Designing a minibinder against a YtkA-like domain

The target was a YtkA-like domain-containing protein from Haloarculaceae.

Target sequence: MKRRSLLSLSVLLIQFAGCSTETDPDVAEDIFVVLDNESPEQATVAVSVVTGDSSVFEGETAVNPSNRKNVYPGITDTGDYTLTISLGDGREQEYPFNIEEYDLRMGSNIIVSINQTEIEFSIQE

Starting binder sequence: MELLEILEGENETYIFKIYLYYLEKNGRNFILVKTYRIDKDEPDGEEEIIYERKYRIEKPGVIPERLRQRFKEYLEYLLSQ

Predicted structure:
């Protein structure tokens, strides 16, 4: 196969074009947040993850009725964190959680279940 | 809330108990995991909670095998401290 020398625009870093499939079968699990909108209306969800005084992630997204969306805060270290979920309707709730070595190795995802009256937090099995 | 299983072990210093409870809320099913440590040399023998998490599950009242194995391994880790 010929190498692409057309770099200038797109470039060189894509020489692995689709080659991250060499990632082994023991791929490390990510820590992420699942926004599960159980209400019949669209939810505008602001997501904040902090550890101590440091912001790890801040973002906002819309989740359609009866649908799910994943948010990837980029948690790579053990420690104590706080997830804050703020909805466009004024509801807001904090969820303190900790990440241990098992969570980094095995994966551990937080499910945020949103309905008309509650914001509920749990861990994905 | 219903207690489904207790995983239990001890070493020279501590007793560990991992309680796996089933609960249902808003039509969803969970396993609530609480882990206690008891210092054998402590005069009042109070249990100290060292772990508490709520896991979402698919089948009502059934502890998923991967979750059970996760906590068996966690117990072994605690005992090896």

Every structure and every effect on binding described here came from computation, and none was measured in an experiment.

The first mutant, R28P, was predicted to be a step back from the template, by which I mean the best design so far, here the starting binder. R28, on the binder's third strand, had rested against the target's E38 and formed a salt bridge with it. With proline there, the binder could not be placed reliably. Proline removes the charge and fits poorly in a strand, so either effect may have mattered.

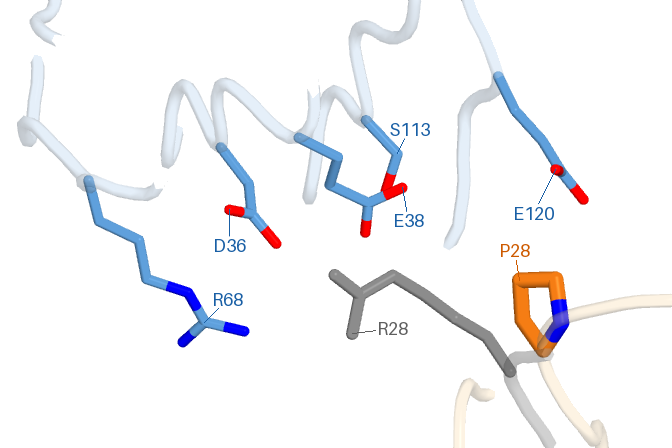
R28P near target D36, E38, R68, S113 and E120, with the old side chain gray, the new one orange and target residues blue. Here and below, any dashes link polar atoms that lie close in one sampled model; the discussion ignores those that don't recur across predictions.

Against the same template, N26K was predicted to make a poorer binder. N26, in a binder loop, had hydrogen-bonded to target E118. You might expect lysine to suit a glutamate, but the mutant's position on the target was uncertain. Perhaps the loop needed asparagine's shorter reach or its ease in forming turns.

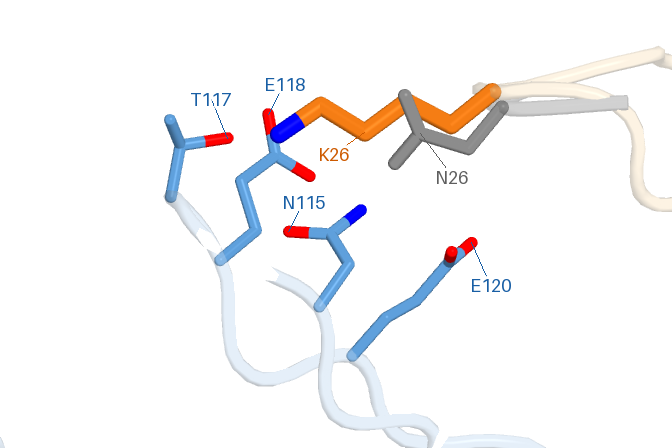
N26K laid onto the template's pose, near target N115, T117, E118 and E120.

For R28Y together with R70L, the computed call was weaker binding. The changes removed the arginines behind two salt bridges, from the binder's third strand to target E38 and from its helix to target D103, and no trustworthy complex emerged. Losing positive charge was a plausible cause, though I can't divide the blame between the two.

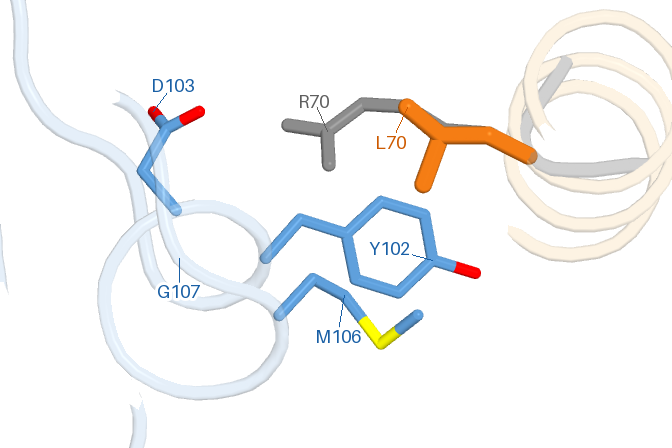
R70L laid onto the template's pose, near target Y102, D103, M106 and G107.

The predicted effect of Y51R on binding was a large improvement. On the binder's fourth strand, tyrosine had only grazed target E100, whereas arginine formed salt bridges with both E100 and D103. A long, positive side chain apparently suited this pair of acids.

Other contacts shifted too. Binder L67 settled against target E125, and binder Y74 hydrogen-bonded to target E100. Binder R70 traded its bridge to target D103 for a backbone hydrogen bond to target Y102, while binder K25 lost its bridge to target E118. This mutant became the template.

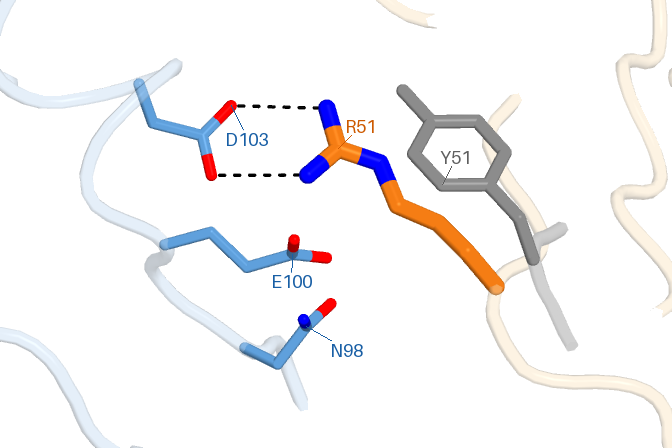
Y51R with target N98, E100 and D103.

My read on L78V, from the prediction, was a probable gain in affinity. Leucine, on the binder's helix, had just brushed target E100, and valine made no lasting contact. Binder N26 now lay against target E118, binder Y77 lost its contacts with target E100, and binder R56 was no longer close to the like charge of target R68. Less repulsion may have helped, but the contacts gave no clear explanation. V78 joined R51 in the template.

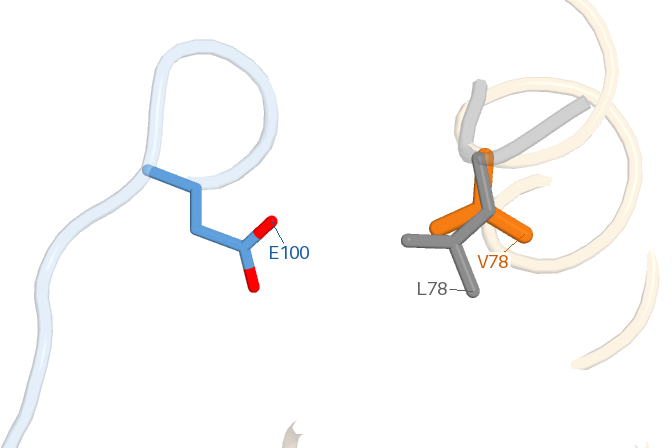
L78V with target E100.

In the calculations, K25E combined with R53Y appeared to compromise binding. On the binder's second strand, K25 had formed a salt bridge with target E120, and glutamate put two negative charges together instead. On the fourth strand, tyrosine kept R53's contacts with target I123 and the backbone of target N98. It also reached target Y95, but lost the bridge to target D103. Either change in charge could have been responsible, and neither was kept.

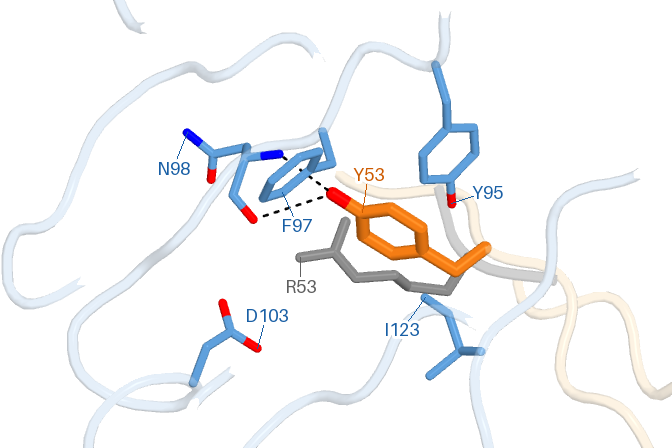
R53Y with target Y95, F97, N98, D103 and I123.

The pair R28L and R70Y went down as a large predicted regression from the template. Binder L28 leaned on target E120, where arginine had bridged to target E38. Binder Y70 lay against target Y102 and E125, but lacked R70's salt bridge to E125, its backbone hydrogen bond to Y102 and its contact with target M106. Packing seemed a poor substitute for charge pairing, though the two changes could not be separated.

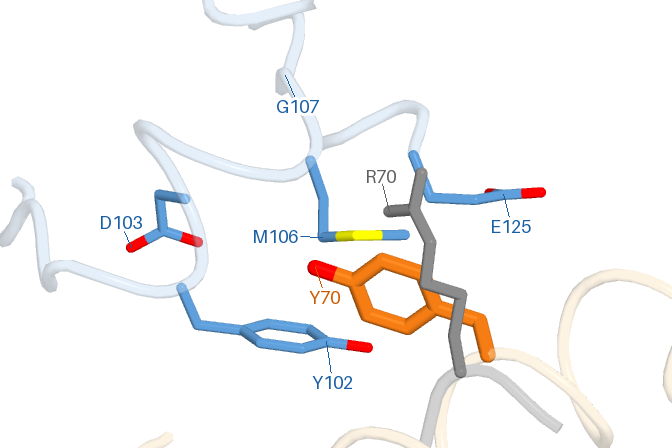
R70Y with target Y102, D103, M106, G107 and E125.

Compared with the template, K54Y was predicted to bind less well. This residue on the binder's fourth strand kept its backbone-to-backbone hydrogen bond with target I123, but lost its salt bridge to target E120. I infer that the side chain's charge contributed something beyond the pairing of the strands.

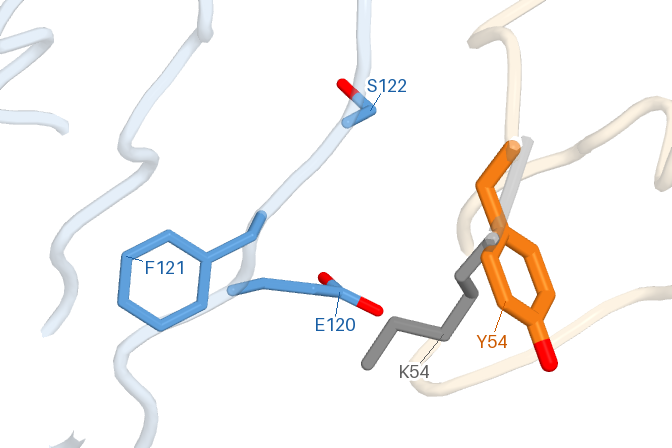
K54Y with target E120, F121 and S122.

On T13K, the computed call was no real difference. Neither residue at this binder loop position held a contact with the target, and binder N26 stopped packing against target E118 without evident cost. Extra positive charge seemed to do little without a partner, and the template kept threonine.

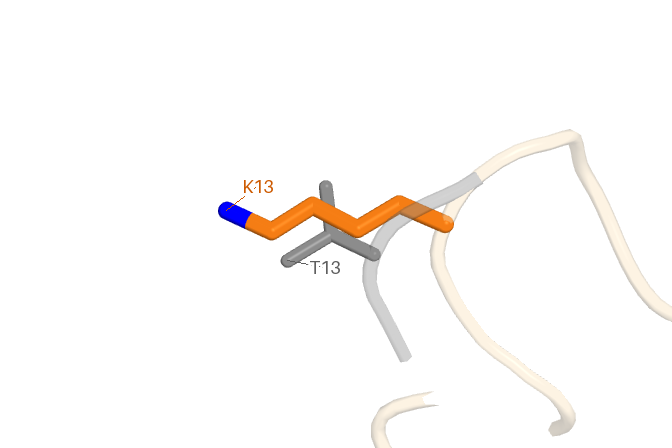
T13K, with no target residue near enough to be drawn.

The effect of R53E, judged against the template, was a large reduction in predicted binding. Binder R53 had bridged to target D103, hydrogen-bonded to the backbone of target N98 and rested on target I123. The mutant gave no dependable binding arrangement. Glutamate cannot donate that hydrogen bond and would likely repel D103, which fitted the earlier hint that this position favored a positive charge.

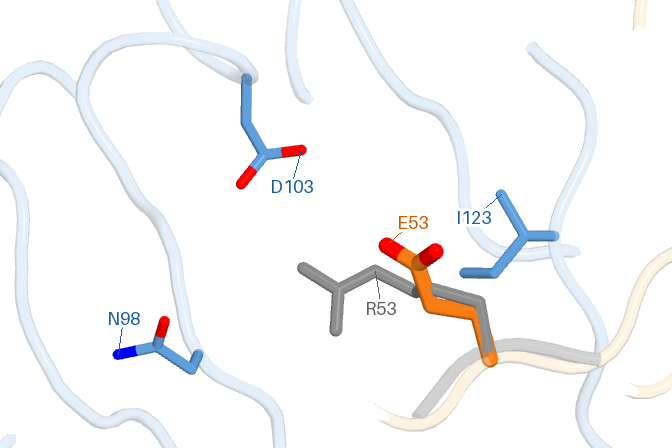
R53E laid onto the template's pose, near target N98, D103 and I123.

I read the prediction for R56K as probably no real change in affinity. On the binder's fourth strand, lysine preserved the salt bridge to target E38 while giving up the hydrogen bond to target S113. That suggested the charge mattered more than the extra bond. Arginine stayed in the template.

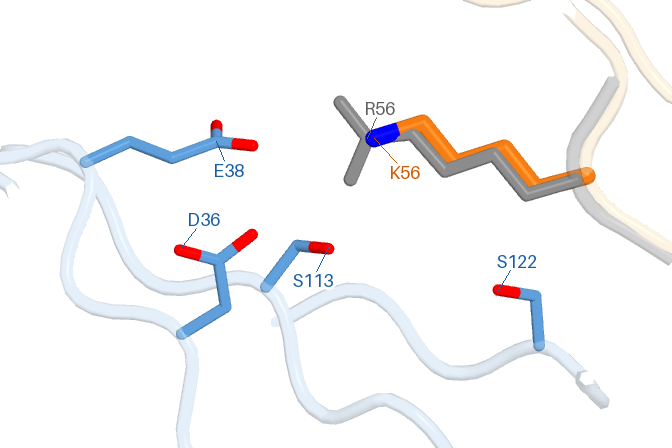
R56K with target D36, E38, S113 and S122.

As modelled, R70W appeared to compromise binding severely. Tryptophan on the binder's helix kept the backbone hydrogen bond to target Y102 and the packing against target M106, but merely rested on target E125, where arginine had made a salt bridge. New packing by binder R56 on target I111 and binder Y77 on target E100 did not compensate. Here position 70 changed alone, and lost charge was the likeliest reason, consistent with the paired mutants carrying leucine or tyrosine there.

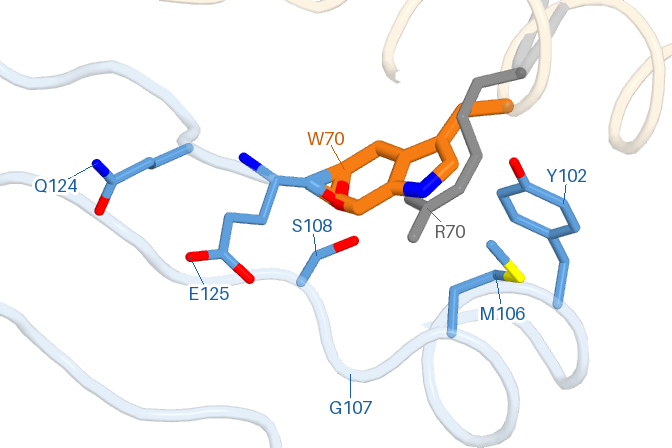
R70W with target Y102, M106, G107, S108, Q124 and E125.

K25R went down as essentially no predicted change from the template. The binder's arginine kept the salt bridge to target E120 and added one to target E118. Exposed salt bridges compete with water, which may be why the addition bought so little. The change was not carried forward.

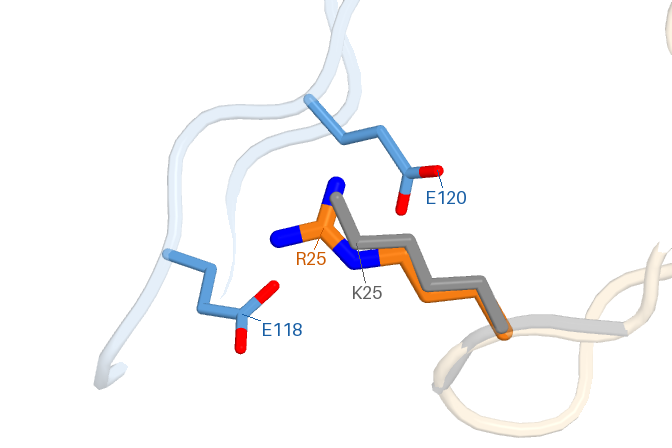
K25R with target E118 and E120, the old binder laid onto the new pose.

Against the template, R51Y with R70Y was predicted to leave a far poorer binder. These changes removed the arginines that had bridged to target E100, D103 and E125, and the binder could no longer be positioned with confidence. Earlier single changes had favored arginine at each site, so both losses probably contributed.

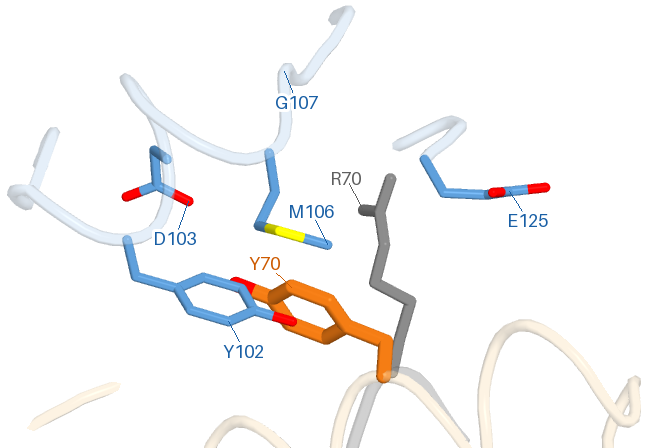
R70Y laid onto the template's pose, near target Y102, D103, M106, G107 and E125.

For V62I together with E73P, the computed call was better binding. Position 62, in a binder loop, had no persistent target contact before or after. Position 73, in the binder's helix, only skimmed target Y102 and M106 in either form. Elsewhere, binder R28 gained packing against target S113, binder R56 against target I111, and binder Y77 hydrogen-bonded to target E100, while binder Y74 stopped packing on that glutamate.

Removing a negative charge near an acidic surface might have helped, as might a small adjustment of the fold. The contacts didn't settle it, and neither change can take the credit alone. Both entered the template.

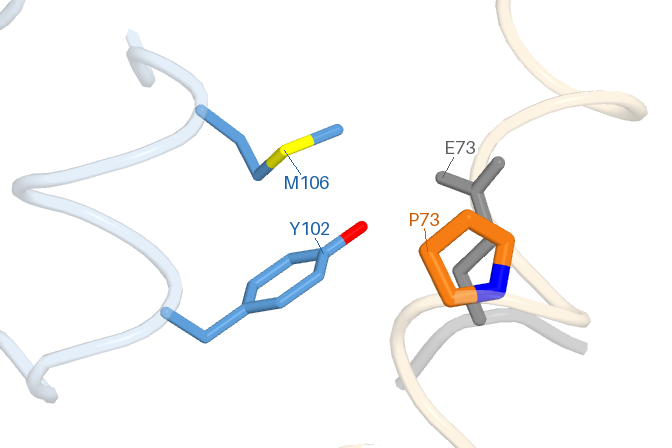
E73P with target Y102 and M106.

The predicted effect of K25R on this new template was neutral. Either side chain bridged to target E120. Binder R28 gained a bridge to that same glutamate, and binder P64 came against target E125, while binder L67 and R70 stopped packing there and binder N26 lost its hydrogen bond to target E118. Again the two positive residues seemed interchangeable, and lysine stayed.

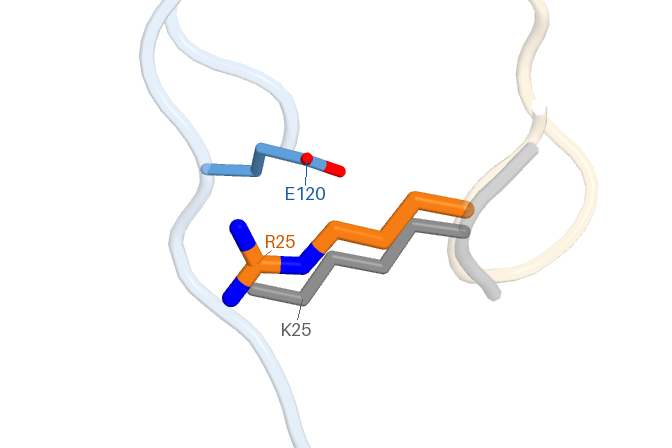
K25R with target E120.

The best design of the series therefore carried Y51R, V62I, E73P and L78V. It was predicted to bind far better than the start, and its interface was modelled with confidence.

Final binder sequence: MELLEILEGENETYIFKIYLYYLEKNGRNFILVKTYRIDKDEPDGEEEIIRERKYRIEKPGIIPERLRQRFKPYLEYVLSQ

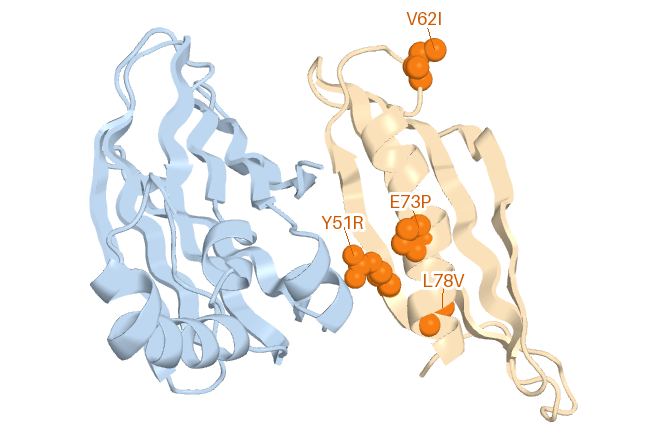
The whole final complex, with the target pale blue, the binder pale orange and side chains that differ from the start as orange spheres.

So what did this target want? The predictions favored positive side chains placed opposite its acids, above all along the binder's fourth strand. There, R51 paired with target E100 and D103, R53 with target D103, K54 with target E120, and R56 with target D36 and E38, while the backbones of K54 and R56 bonded to target I123. They also favored arginine at binder position 70, facing target E125, and asparagine at 26, facing target E118. Arginine at binder position 28, facing target E38, looked useful on less clean evidence, and either lysine or arginine served at 25 and 56. Binder F30, Y55, L67, Y74 and Y77 supplied the surrounding packing, though none was varied.

The predictions argued against putting acids opposite the target's acids, proline in the third strand, or aromatic and aliphatic residues in place of paired charges. Nor did they reward positive charge everywhere, since lysine did nothing at binder position 13 and hurt at 26. They favored charge where it could reach an acidic partner and suit the local structure.